A nanobody against ornithine carbamoyltransferase, round by round

A phenylalanine on a loop of ornithine carbamoyltransferase from Actinomycetes was the landmark of this binding site, a greasy ring among lysine, arginine and aspartate side chains. Every structure and every verdict on binding below came from computer prediction, and none from measurement.

The target sequence: MTRHFLRDDDLSPPEQAEILQLAAELKKDPLSHRPLEGPRGVAVIFDKTSTRTRFSFEMGIAQLGGHAVVVDARSTQLGRDETLGDTAKVLSRYVDAIVWRTFGQDRLTAMAAAATVPVVNALSDQFHPCQVLADLQTITERKGSLPGLKLSYFGDGANNMAHSLLLGGATAGIHVTIAAPGTFAPTTRCGSPPKGAPRPPARP

The starting nanobody: QVQLQESGGGLVQAGGSLRLSCVASGRTVSDLDNVWFRQAPGKERKFVAAIYDDDTDYAESVKGRFTISRDNAKNTVHLQMNSLKPEDTAVYYCHSEDDDTHYSYWGKGTQVTVSS

Predicted starting complex, target first:
């Protein structure tokens, strides 16, 4: 069964912990794990191109032994006379994974429903799950352990970072508080911790 | 701090037109990616249209009927909605995103109701 990474709670707490451990190992030795060797192809699709994000995925995929096929959605047939379902089926024949930065989470869901390879959310309107994994890695480096930490986010609770911090932090056992006016409260069903998430310890 | 305020919603008969506006404060709309989303009762929020740089993008269900534009002098993003259908009934949300800082901003929404 094909696994996707569209939102932070697509990972169980043990899976997230394994990814964070792998990220720490790769940070020390970027060539230590080559799961994409072959090379395996990865489509990297941007609705809007970002030089920094493009380099991050291209180099990261290369360091894992793979080959990134970077696609600007505006310069392709993507979404013109083809449905997202048809696009997903075509890409699944040529690459082993699809990474997509798009504006609508619903478009990621539609792509994943038809794809036979993993679909990864690079950034959407509702979630920024790859960024939160990076944030959790940094917190681990500073604090040593994630379960039981407290994190407060001040600002617009409806933005994608707030949603992903809530879900990704809860998966890590962090007590996440969104400190926003009521008119900016989170707008998705992401306020509950994932099934099996560690519970934060009681405050001293 | 970016604040977004939508206006222009209302009740309209099928086949009619409405023009939604989203006035921004705290930032210039030309420096942001600007997006309209909509959410029908009991449904997930869905992408409608985006404008960023000199490019636009539309959901397939609205192509040819809806047009997104910016008025930089008024710091406003518009959604012109023509040939409206009952299926277009939803709360429409203005959304802006800063590509450099990963912050995004949402308006409170404006109701559009299309009667048959």
């Amino acid at each position: 069964m094909t696994r996707h990474f569209l939102r932070d709670d697509d990972l169980s707490p043990p899976e997230q912990a394994e990814i964070l451990q792998l990220a720490a190992e790769l940070k020390k030795d970027p060539l230590s794990h080559r799961p994409l060797e072959g090379p395996r192809g990865v489509a990297v699709i941007f609705d809007k191109t970002s030089t920094r994000t493009r380099f991050s995925f291209e180099m990261g995929i290369a360091q894992l032994g793979g080959h990134a096929v970077v696609v600007d959605a505006r310069s392709t047939q993507l979404g013109r006379d083809e449905t997202l379902g048809d696009t997903a089926k075509v890409l699944s024949r040529y690459v082993d994974a699809i990474v997509w930065r798009t504006f609508g989470q619903d478009r990621l869901t539609a792509m994943a429903a038809a794809a036979t390879v993993p679909v990864v959310n690079a950034l959407s309107d509702q979630f920024h799950p790859c960024q939160v994994l990076a944030d959790l890695q940094t917190i681990t480096e500073r604090k040593g352990s994630l379960p039981g930490l407290k994190l407060s986010y001040f600002g617009d609770g409806a933005n994608n970072m707030a949603h992903s911090l809530l879900l990704g932090g809860a998966t890590a056992g962090i007590h996440v508080t969104i400190a926003a006016p009521g008119t900016f409260a989170p707008t998705t069903r992401c306020g509950s911790p994932p099934k099996g998430a560690p519970r934060p310890p009681a405050r001293p | 701090q970016v604040q977004l305020q939508e206006s222009g919603g209302g009740l309209v008969q099928a086949g009619g037109s409405l023009r939604l506006s989203c006035v921004a404060s705290g930032r210039t709309v030309s420096d942001l990616d600007n997006v309209w989303f909509r959410q029908a009762p009991g449904k997930e929020r869905k992408f409608v249209a985006a404008i960023y740089d000199d490019d636009t993008d539309y959901a397939e269900s609205v192509k040819g009927r809806f047009t997104i534009s910016r008025d930089n002098a008024k710091n406003t993003v518009h959604l012109q909605m023509n040939s409206l259908k009952p299926e277009d009934t939803a709360v429409y949300y203005c959304h802006s995103e800063d590509d450099d800082t990963h912050y995004s901003y949402w308006g409170k929404g404006t109701q559009v109701t299309v009667s048959s």

Residues are numbered sequentially along each chain, without an antibody numbering scheme. At the outset, the binder's Asp33, Val35, Phe37, Phe47, Ala50 and Tyr52 surrounded that ring, the target's Phe103. The binder's CDR2 loop formed salt bridges to target Arg74 and Arg107, while CDR3 reached toward target Arg101 and Asn160. Each round applied substitutions to the best design so far, called the reference, and was compared with it.

Round 1 paired p.Asp33Gln with p.Glu97Lys, and the design ranked lower. Binder Asp33 had formed a salt bridge with target Lys48, and Glu97 had grazed target Phe103, Leu123 and Asn160. The variant could not be placed reliably, so its contacts were unknown. Trading two acids for an amide and a base may have suited this basic patch poorly.

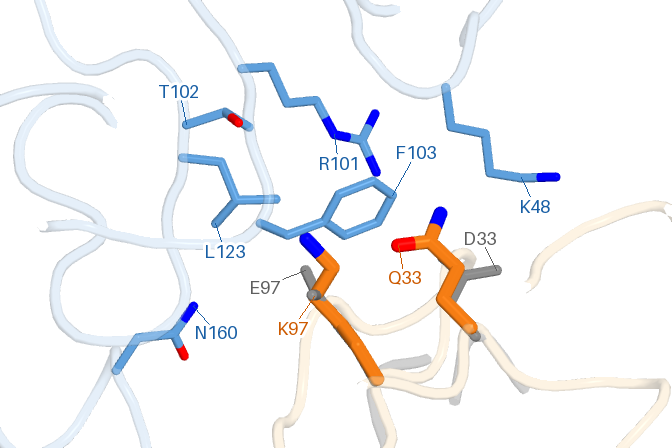
Substitutions p.Asp33Gln and p.Glu97Lys near target Lys48, Arg101 and Phe103, with old side chains gray, new ones orange and target residues blue. The close-ups each come from a single predicted structure, whose polar contacts are dashed; the discussion ignores those that don't recur across predictions.

In round 2, p.Tyr103Arg and p.Ser104Asp were predicted to be severely damaging. Binder Tyr103 had only skimmed the target, but Ser104 had rested on target Asn159 and hydrogen-bonded to the backbone of Asn160. Again no trustworthy binding position emerged. Repulsion between the new acid and target Asp125 or Asp156 was one possible cause.

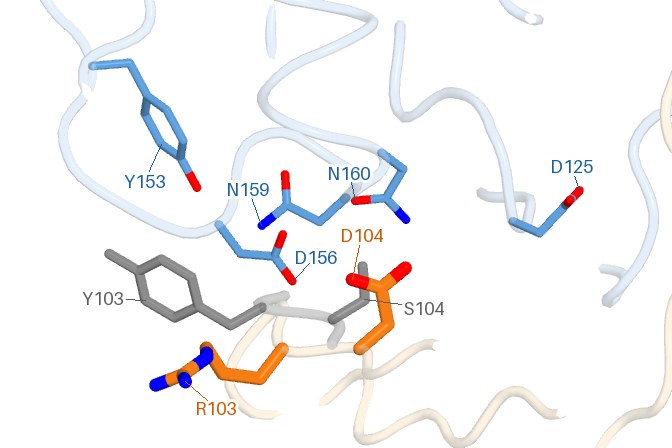
Substitutions p.Ser104Asp and p.Tyr103Arg near target Asp125, Asp156, Asn159 and Asn160.

Round 3 brought p.Asp33Ala and p.Ser104Gln, giving a better predicted binder that became the reference. Binder Ala33 gave up the salt bridge but still sat against target Lys48 and Phe103. The longer Gln104 kept the hydrogen bond to the backbone of target Asn160 and added one to that of Asp125. That reach plausibly helped, outweighing the further loss of binder Asp99's salt bridge to target Arg101, though neither substitution was tried alone.

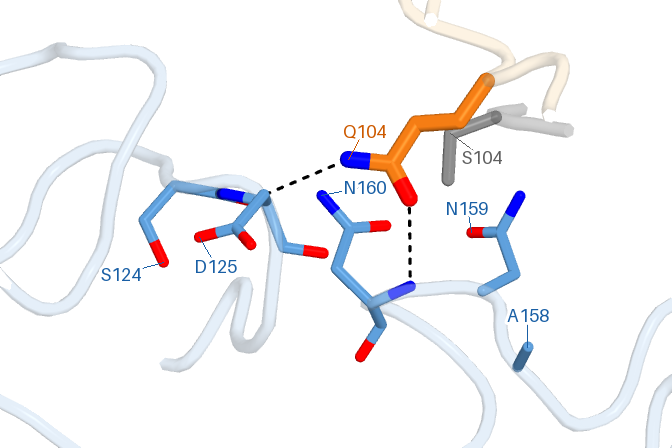
Substitution p.Ser104Gln beside target Asp125, Asn159 and Asn160.

With p.Asp53Gly, p.Asp54Gly and p.His102Asp, round 4 ranked higher, and all three were carried forward. In CDR2, binder residue 53 exchanged a salt bridge to target Lys48 for a backbone hydrogen bond to Arg74, while residue 54 stayed out of steady contact. In CDR3, Asp102 lay against target Leu123, as the histidine had, and also paired with Lys48 and Arg101. The binder resettled, bringing its Glu97 onto target Phe103. The gain may have come from better-placed charge, a more pliable CDR2, or both.

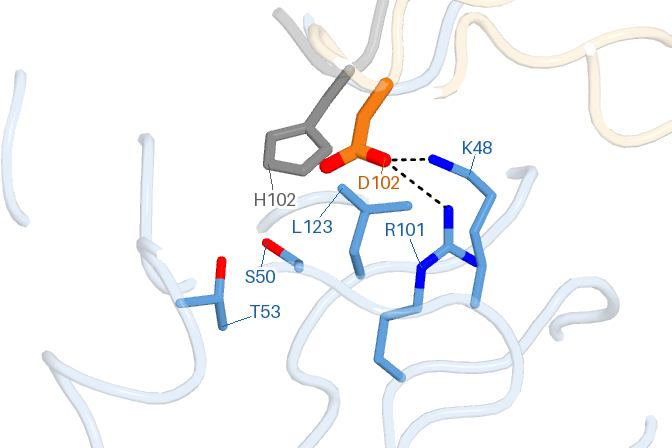
Substitution p.His102Asp among target Lys48, Arg101 and Leu123.

Round 5 combined p.Gly53Asp, p.Glu97His and p.Gln104Ser and yielded a poorer predicted binder. The binder's Asp53 returned to target Lys48, and its Asp102 lost that partner. His97 offered target Arg101 a hydrogen bond where glutamate had made a salt bridge. Ser104 fell short of the backbone of target Ser124, Asp125 and Asn160, which glutamine had been holding. New contacts elsewhere, including binder Asp99 with target Arg101, apparently did not compensate.

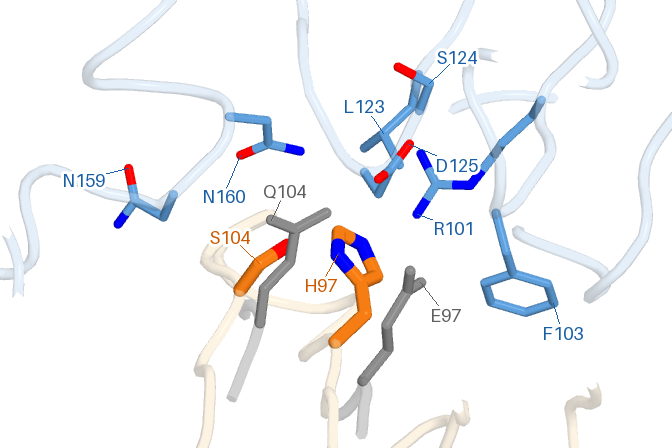
Substitutions p.Gln104Ser and p.Glu97His near target Arg101, Phe103, Asp125 and Asn160.

The design from round 6, carrying p.Asp55Tyr and p.Gln104Leu, ranked lower. Binder Tyr55 leaned on target Ala73 and Arg74 but could not keep the salt bridge. Leu104 still touched target Asn160, yet its hydrocarbon side chain had no way to replace glutamine's hydrogen bonds, a likely cost.

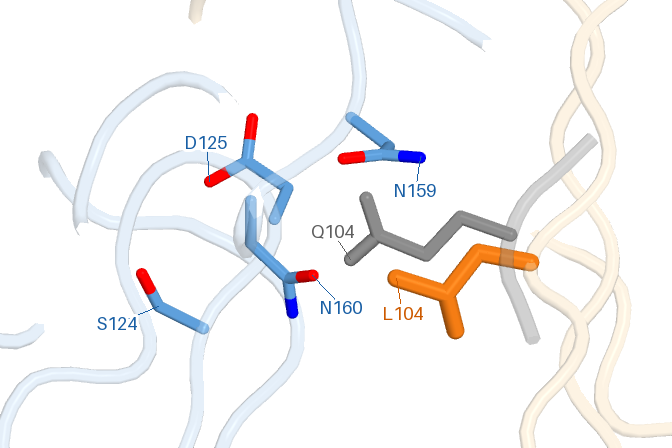
Substitution p.Gln104Leu beside target Ser124, Asp125 and Asn160.

Round 7 applied p.Gly53Asp and p.Gln104Ser, which were predicted to be damaging. As in round 5, binder Asp53 took target Lys48 and Ser104 made only faint contact, while Asp102 came away from both Lys48 and Leu123 of the target. These two reversions were thus enough to lower the ranking with binder Glu97 intact.

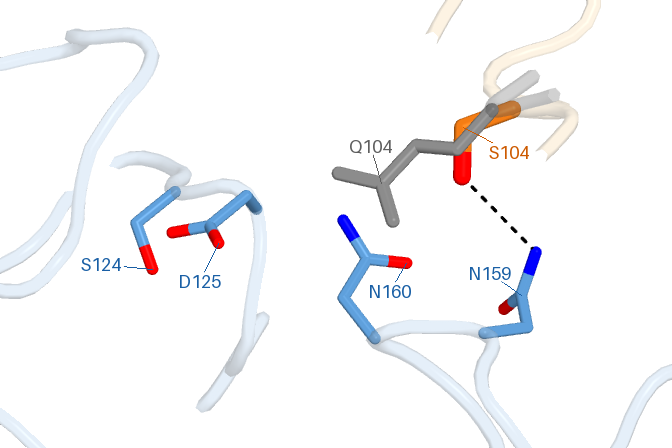
Substitution p.Gln104Ser near target Ser124, Asp125, Asn159 and Asn160.

In round 8, p.Asp57Glu, p.Asp99Val and p.Asp102Ser produced a much poorer predicted binder. Binder Glu57 behaved like the aspartate, bridging to target Arg107 while lying close to the like-charged Asp47. Val99 gained contact with target Lys48, Thr49 and Ser50, but Ser102 lost the salt bridges to Lys48 and Arg101. The binder moved, and its Ala33 and Glu97 left target Phe103. Removing acids from CDR3 may have loosened its hold on the central ring.

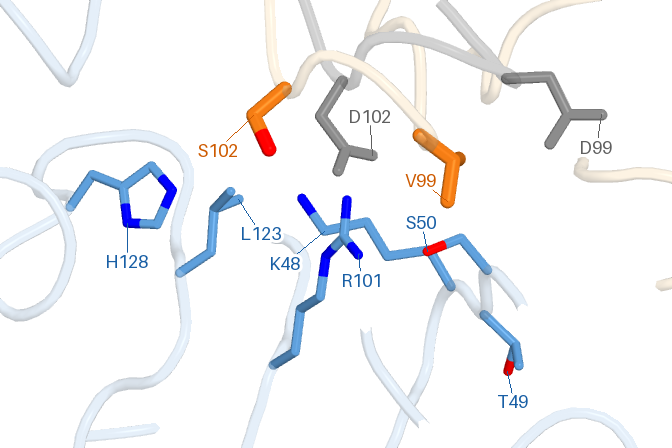
Substitutions p.Asp102Ser and p.Asp99Val near target Lys48, Thr49, Arg101 and Leu123.

Round 9 introduced p.Tyr52Ser and p.Asp55Ser, and the pair was predicted to be tolerated, ranking about level with the reference, which was kept. Binder Ser52 hardly reached target Lys48 and Arg74, where the tyrosine had rested, and Ser55 touched Arg74 without a salt bridge. Neither the ring nor the charge seemed essential.

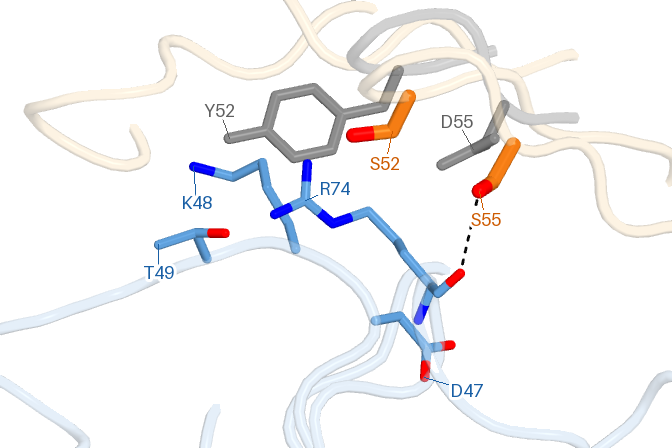
Substitutions p.Tyr52Ser and p.Asp55Ser near target Lys48 and Arg74.

For round 10 the substitutions were p.Tyr52Phe, p.Gly53Phe and p.Asp98Ser, and the result ranked lower. Binder Phe52 kept the tyrosine's contacts, and Ser98 kept a backbone hydrogen bond to target Lys48. Phe53 lay against target Arg74 but lost glycine's backbone bond to it, and binder Asp55 lost its salt bridge there. Bulk at position 53 was a reasonable suspect.

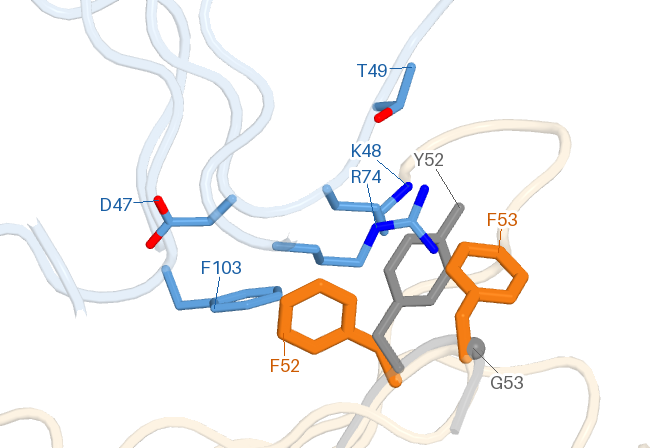
Substitutions p.Tyr52Phe and p.Gly53Phe near target Lys48, Arg74 and Phe103.

Round 11, with p.Gly53Val and p.Tyr103Trp, gave a poorer predicted binder. Binder Trp103 made firmer contact with target Asn159, but Val53 had no lasting partner. Binder Tyr52 also slipped off target Lys48, and Asp55 lost its charge pairing with target Arg74. A branched residue may have denied CDR2 a backbone shape that glycine allowed.

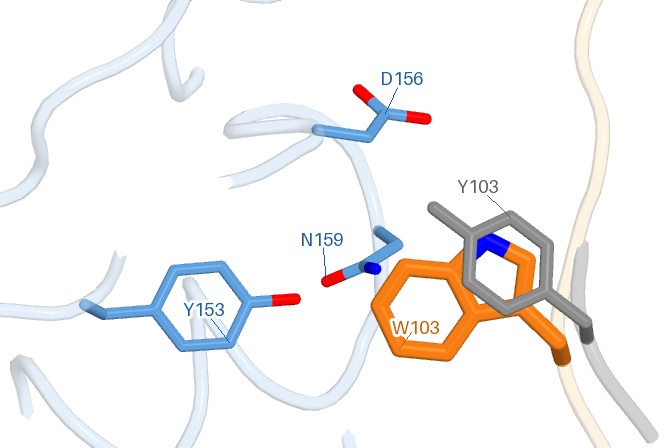
Substitution p.Tyr103Trp near target Tyr153, Asp156 and Asn159.

The substitutions of round 12, p.Tyr52Arg and p.Asp98Asn, were predicted to be strongly damaging. Binder Arg52 lay against target Lys48 and Arg74, putting positive charge close to that of Arg74. Asn98 lost the backbone bond to target Lys48, and binder Ala33 drew away from the same lysine. Since serine had been accepted at position 52, repulsion was a likelier problem than the missing ring.

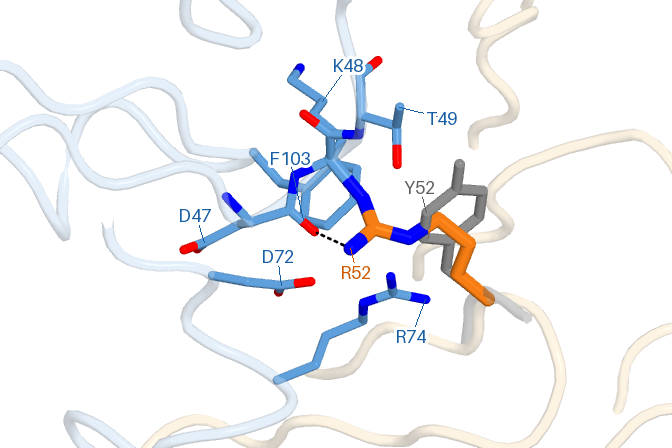
Substitution p.Tyr52Arg near target Asp47, Lys48 and Arg74.

Round 13 made p.Glu97Asp and p.Tyr103Leu, and this variant ranked lower. Binder Glu97 had lain across target Lys48 and Phe103 while pairing with Arg101. The shorter Asp97 bonded to Lys48 instead, and binder Asp102 lost target Lys48 and Leu123. Leu103 made no steady contact, though the tyrosine had made little. Length, as well as charge, appeared to matter at position 97.

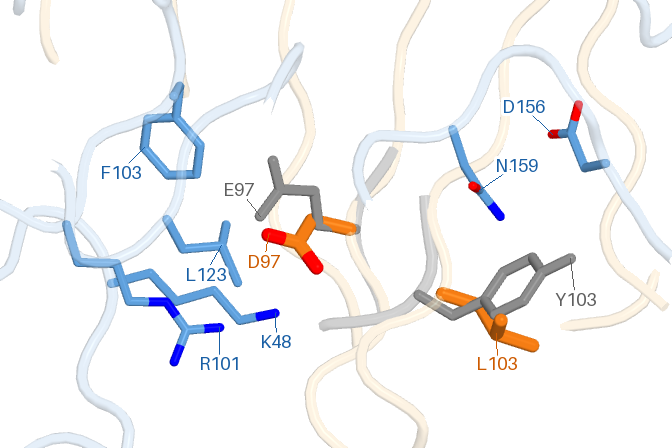
Substitutions p.Glu97Asp and p.Tyr103Leu near target Lys48, Arg101, Phe103 and Asn159.

In round 14, p.Asp98Gly and p.Tyr103Arg were predicted to be advantageous, and the design became the reference. Binder Gly98 preserved the backbone bond to target Lys48, Arg103 found no stable partner, and Asp55 lost its salt bridge to target Arg74 as the binder shifted. These contacts did not explain the gain. Arginine was evidently acceptable at position 103 here, which cast more suspicion on p.Ser104Asp in round 2.

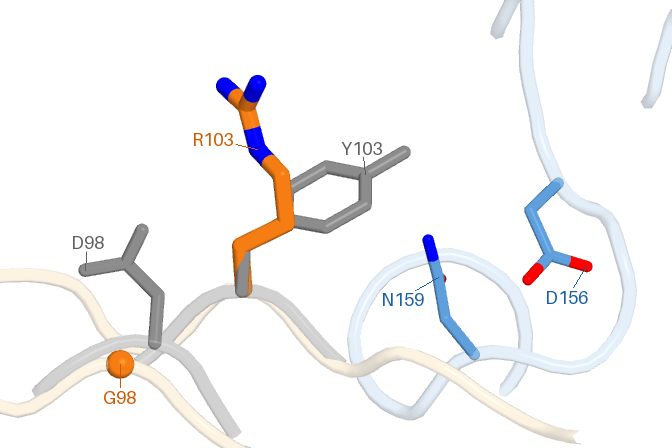
Substitutions p.Tyr103Arg and p.Asp98Gly, with target Asp156 and Asn159.

Round 15 put in p.Asp102Leu and p.Gln104Ile, and the design ranked far lower. Binder Leu102 left target Leu123 and merely brushed Gly157, Ala158 and Met161. Ile104 lost all of glutamine's hydrogen bonds to the target backbone. The binder changed position, probably because hydrophobic side chains could not replace these polar anchors.

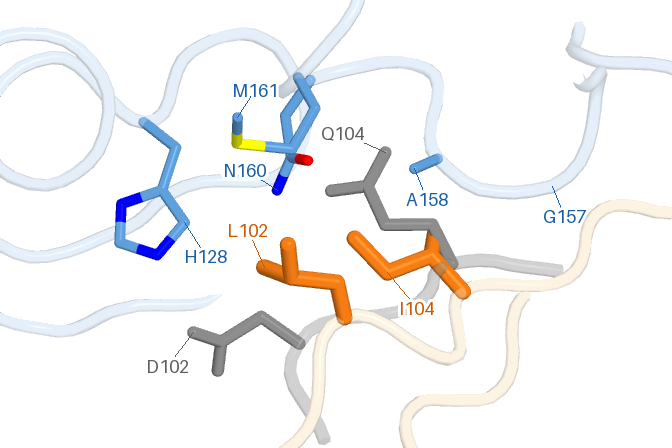
Substitutions p.Gln104Ile and p.Asp102Leu near target His128, Gly157, Asn160 and Met161, with the old binder laid onto the new pose.

Together, p.Asp55Gly and p.Gly98Lys made round 16 a much poorer predicted binder. Binder Gly55 no longer touched target Arg74, and Lys98 lost the backbone bond to target Lys48. Next door, binder Glu97 parted from target Lys48 and Arg101. A lysine so near those positive charges may have unsettled CDR3, although the loss at position 55 could also have contributed.

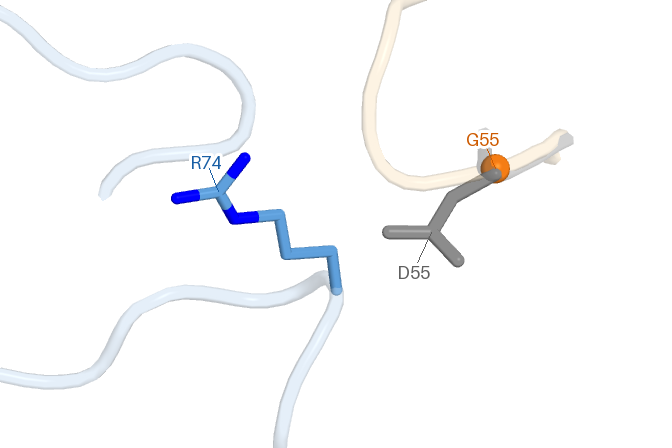
Substitution p.Asp55Gly beside target Arg74.

Round 17 tried p.Val35Ile, p.Gly98Ser and p.Asp99Phe, a set predicted to be damaging. Binder Ile35 still met target Phe103, Ser98 retained the backbone bond to target Lys48, and Phe99 settled against that lysine. The binder shifted, and its Tyr52 gained contact with target Asp47 and Phe103. Nothing in the contacts clearly accounted for the decline.

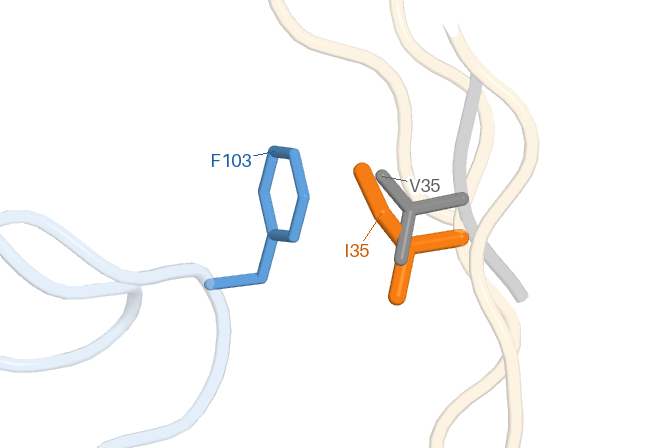
Substitution p.Val35Ile against target Phe103.

In round 18, p.Tyr52Thr and p.Asp55Asn were predicted to be tolerated, with essentially no change in rank, so the reference stayed. Binder Thr52 touched the target only lightly, Asn55 remained against target Arg74, and Gln104 lost its bond to the backbone of target Asp125. As in round 9, small polar residues sufficed at positions 52 and 55.

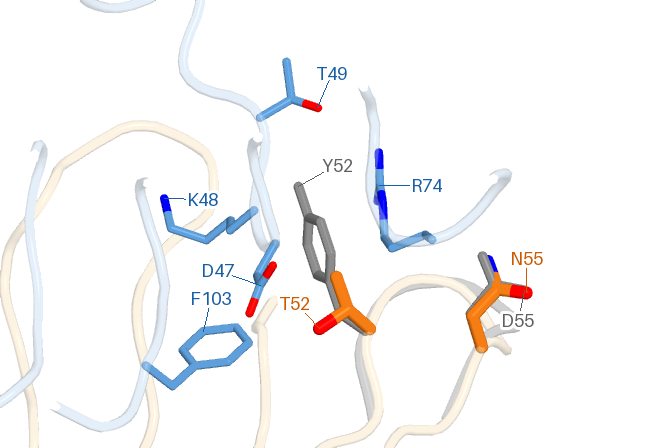
Substitutions p.Tyr52Thr and p.Asp55Asn near target Asp47, Arg74 and Phe103.

The best design overall came from round 14. It carried p.Asp33Ala, p.Asp53Gly, p.Asp54Gly, p.Asp98Gly, p.His102Asp, p.Tyr103Arg and p.Ser104Gln, and it ranked far higher than the start, with a confidently predicted interface.

Its sequence: QVQLQESGGGLVQAGGSLRLSCVASGRTVSDLANVWFRQAPGKERKFVAAIYGGDTDYAESVKGRFTISRDNAKNTVHLQMNSLKPEDTAVYYCHSEGDDTDRQYWGKGTQVTVSS

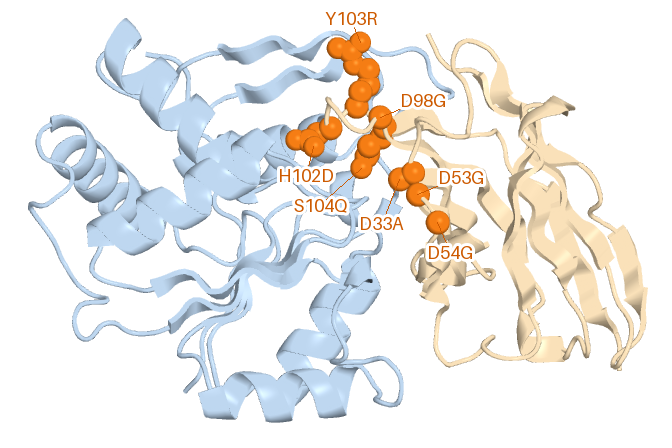
The whole final complex, with the target pale blue, the binder pale orange and side chains that differ from the start as orange spheres.

What the predictions favored was a nonpolar cradle for target Phe103, built from binder Ala33, Val35, Phe37, Phe47 and Ala50, most of which were never varied. Beside it, they favored a long acid at binder position 97, reaching target Arg101, and glutamine at 104, hydrogen-bonding to the backbone of target Ser124, Asp125 and Asn160. Aspartate was preferred at binder 102, against target Leu123, although its salt bridges did not persist in the best design. Glycine suited binder positions 53 and 98, the latter bonding to target Lys48 through its backbone. Binder Asp57 paired with target Arg107, while positions 52 and 55 accepted small polar residues.

The predictions disfavored positive charge at binder positions 52, 97 and 98, near the target's Lys48, Arg74 and Arg101. They also went against replacing glycine at 53, shortening the acid at 97, and putting serine or a hydrophobic residue at 102 or 104. Because substitutions always came in groups, each of these preferences remained an inference from the pattern across rounds.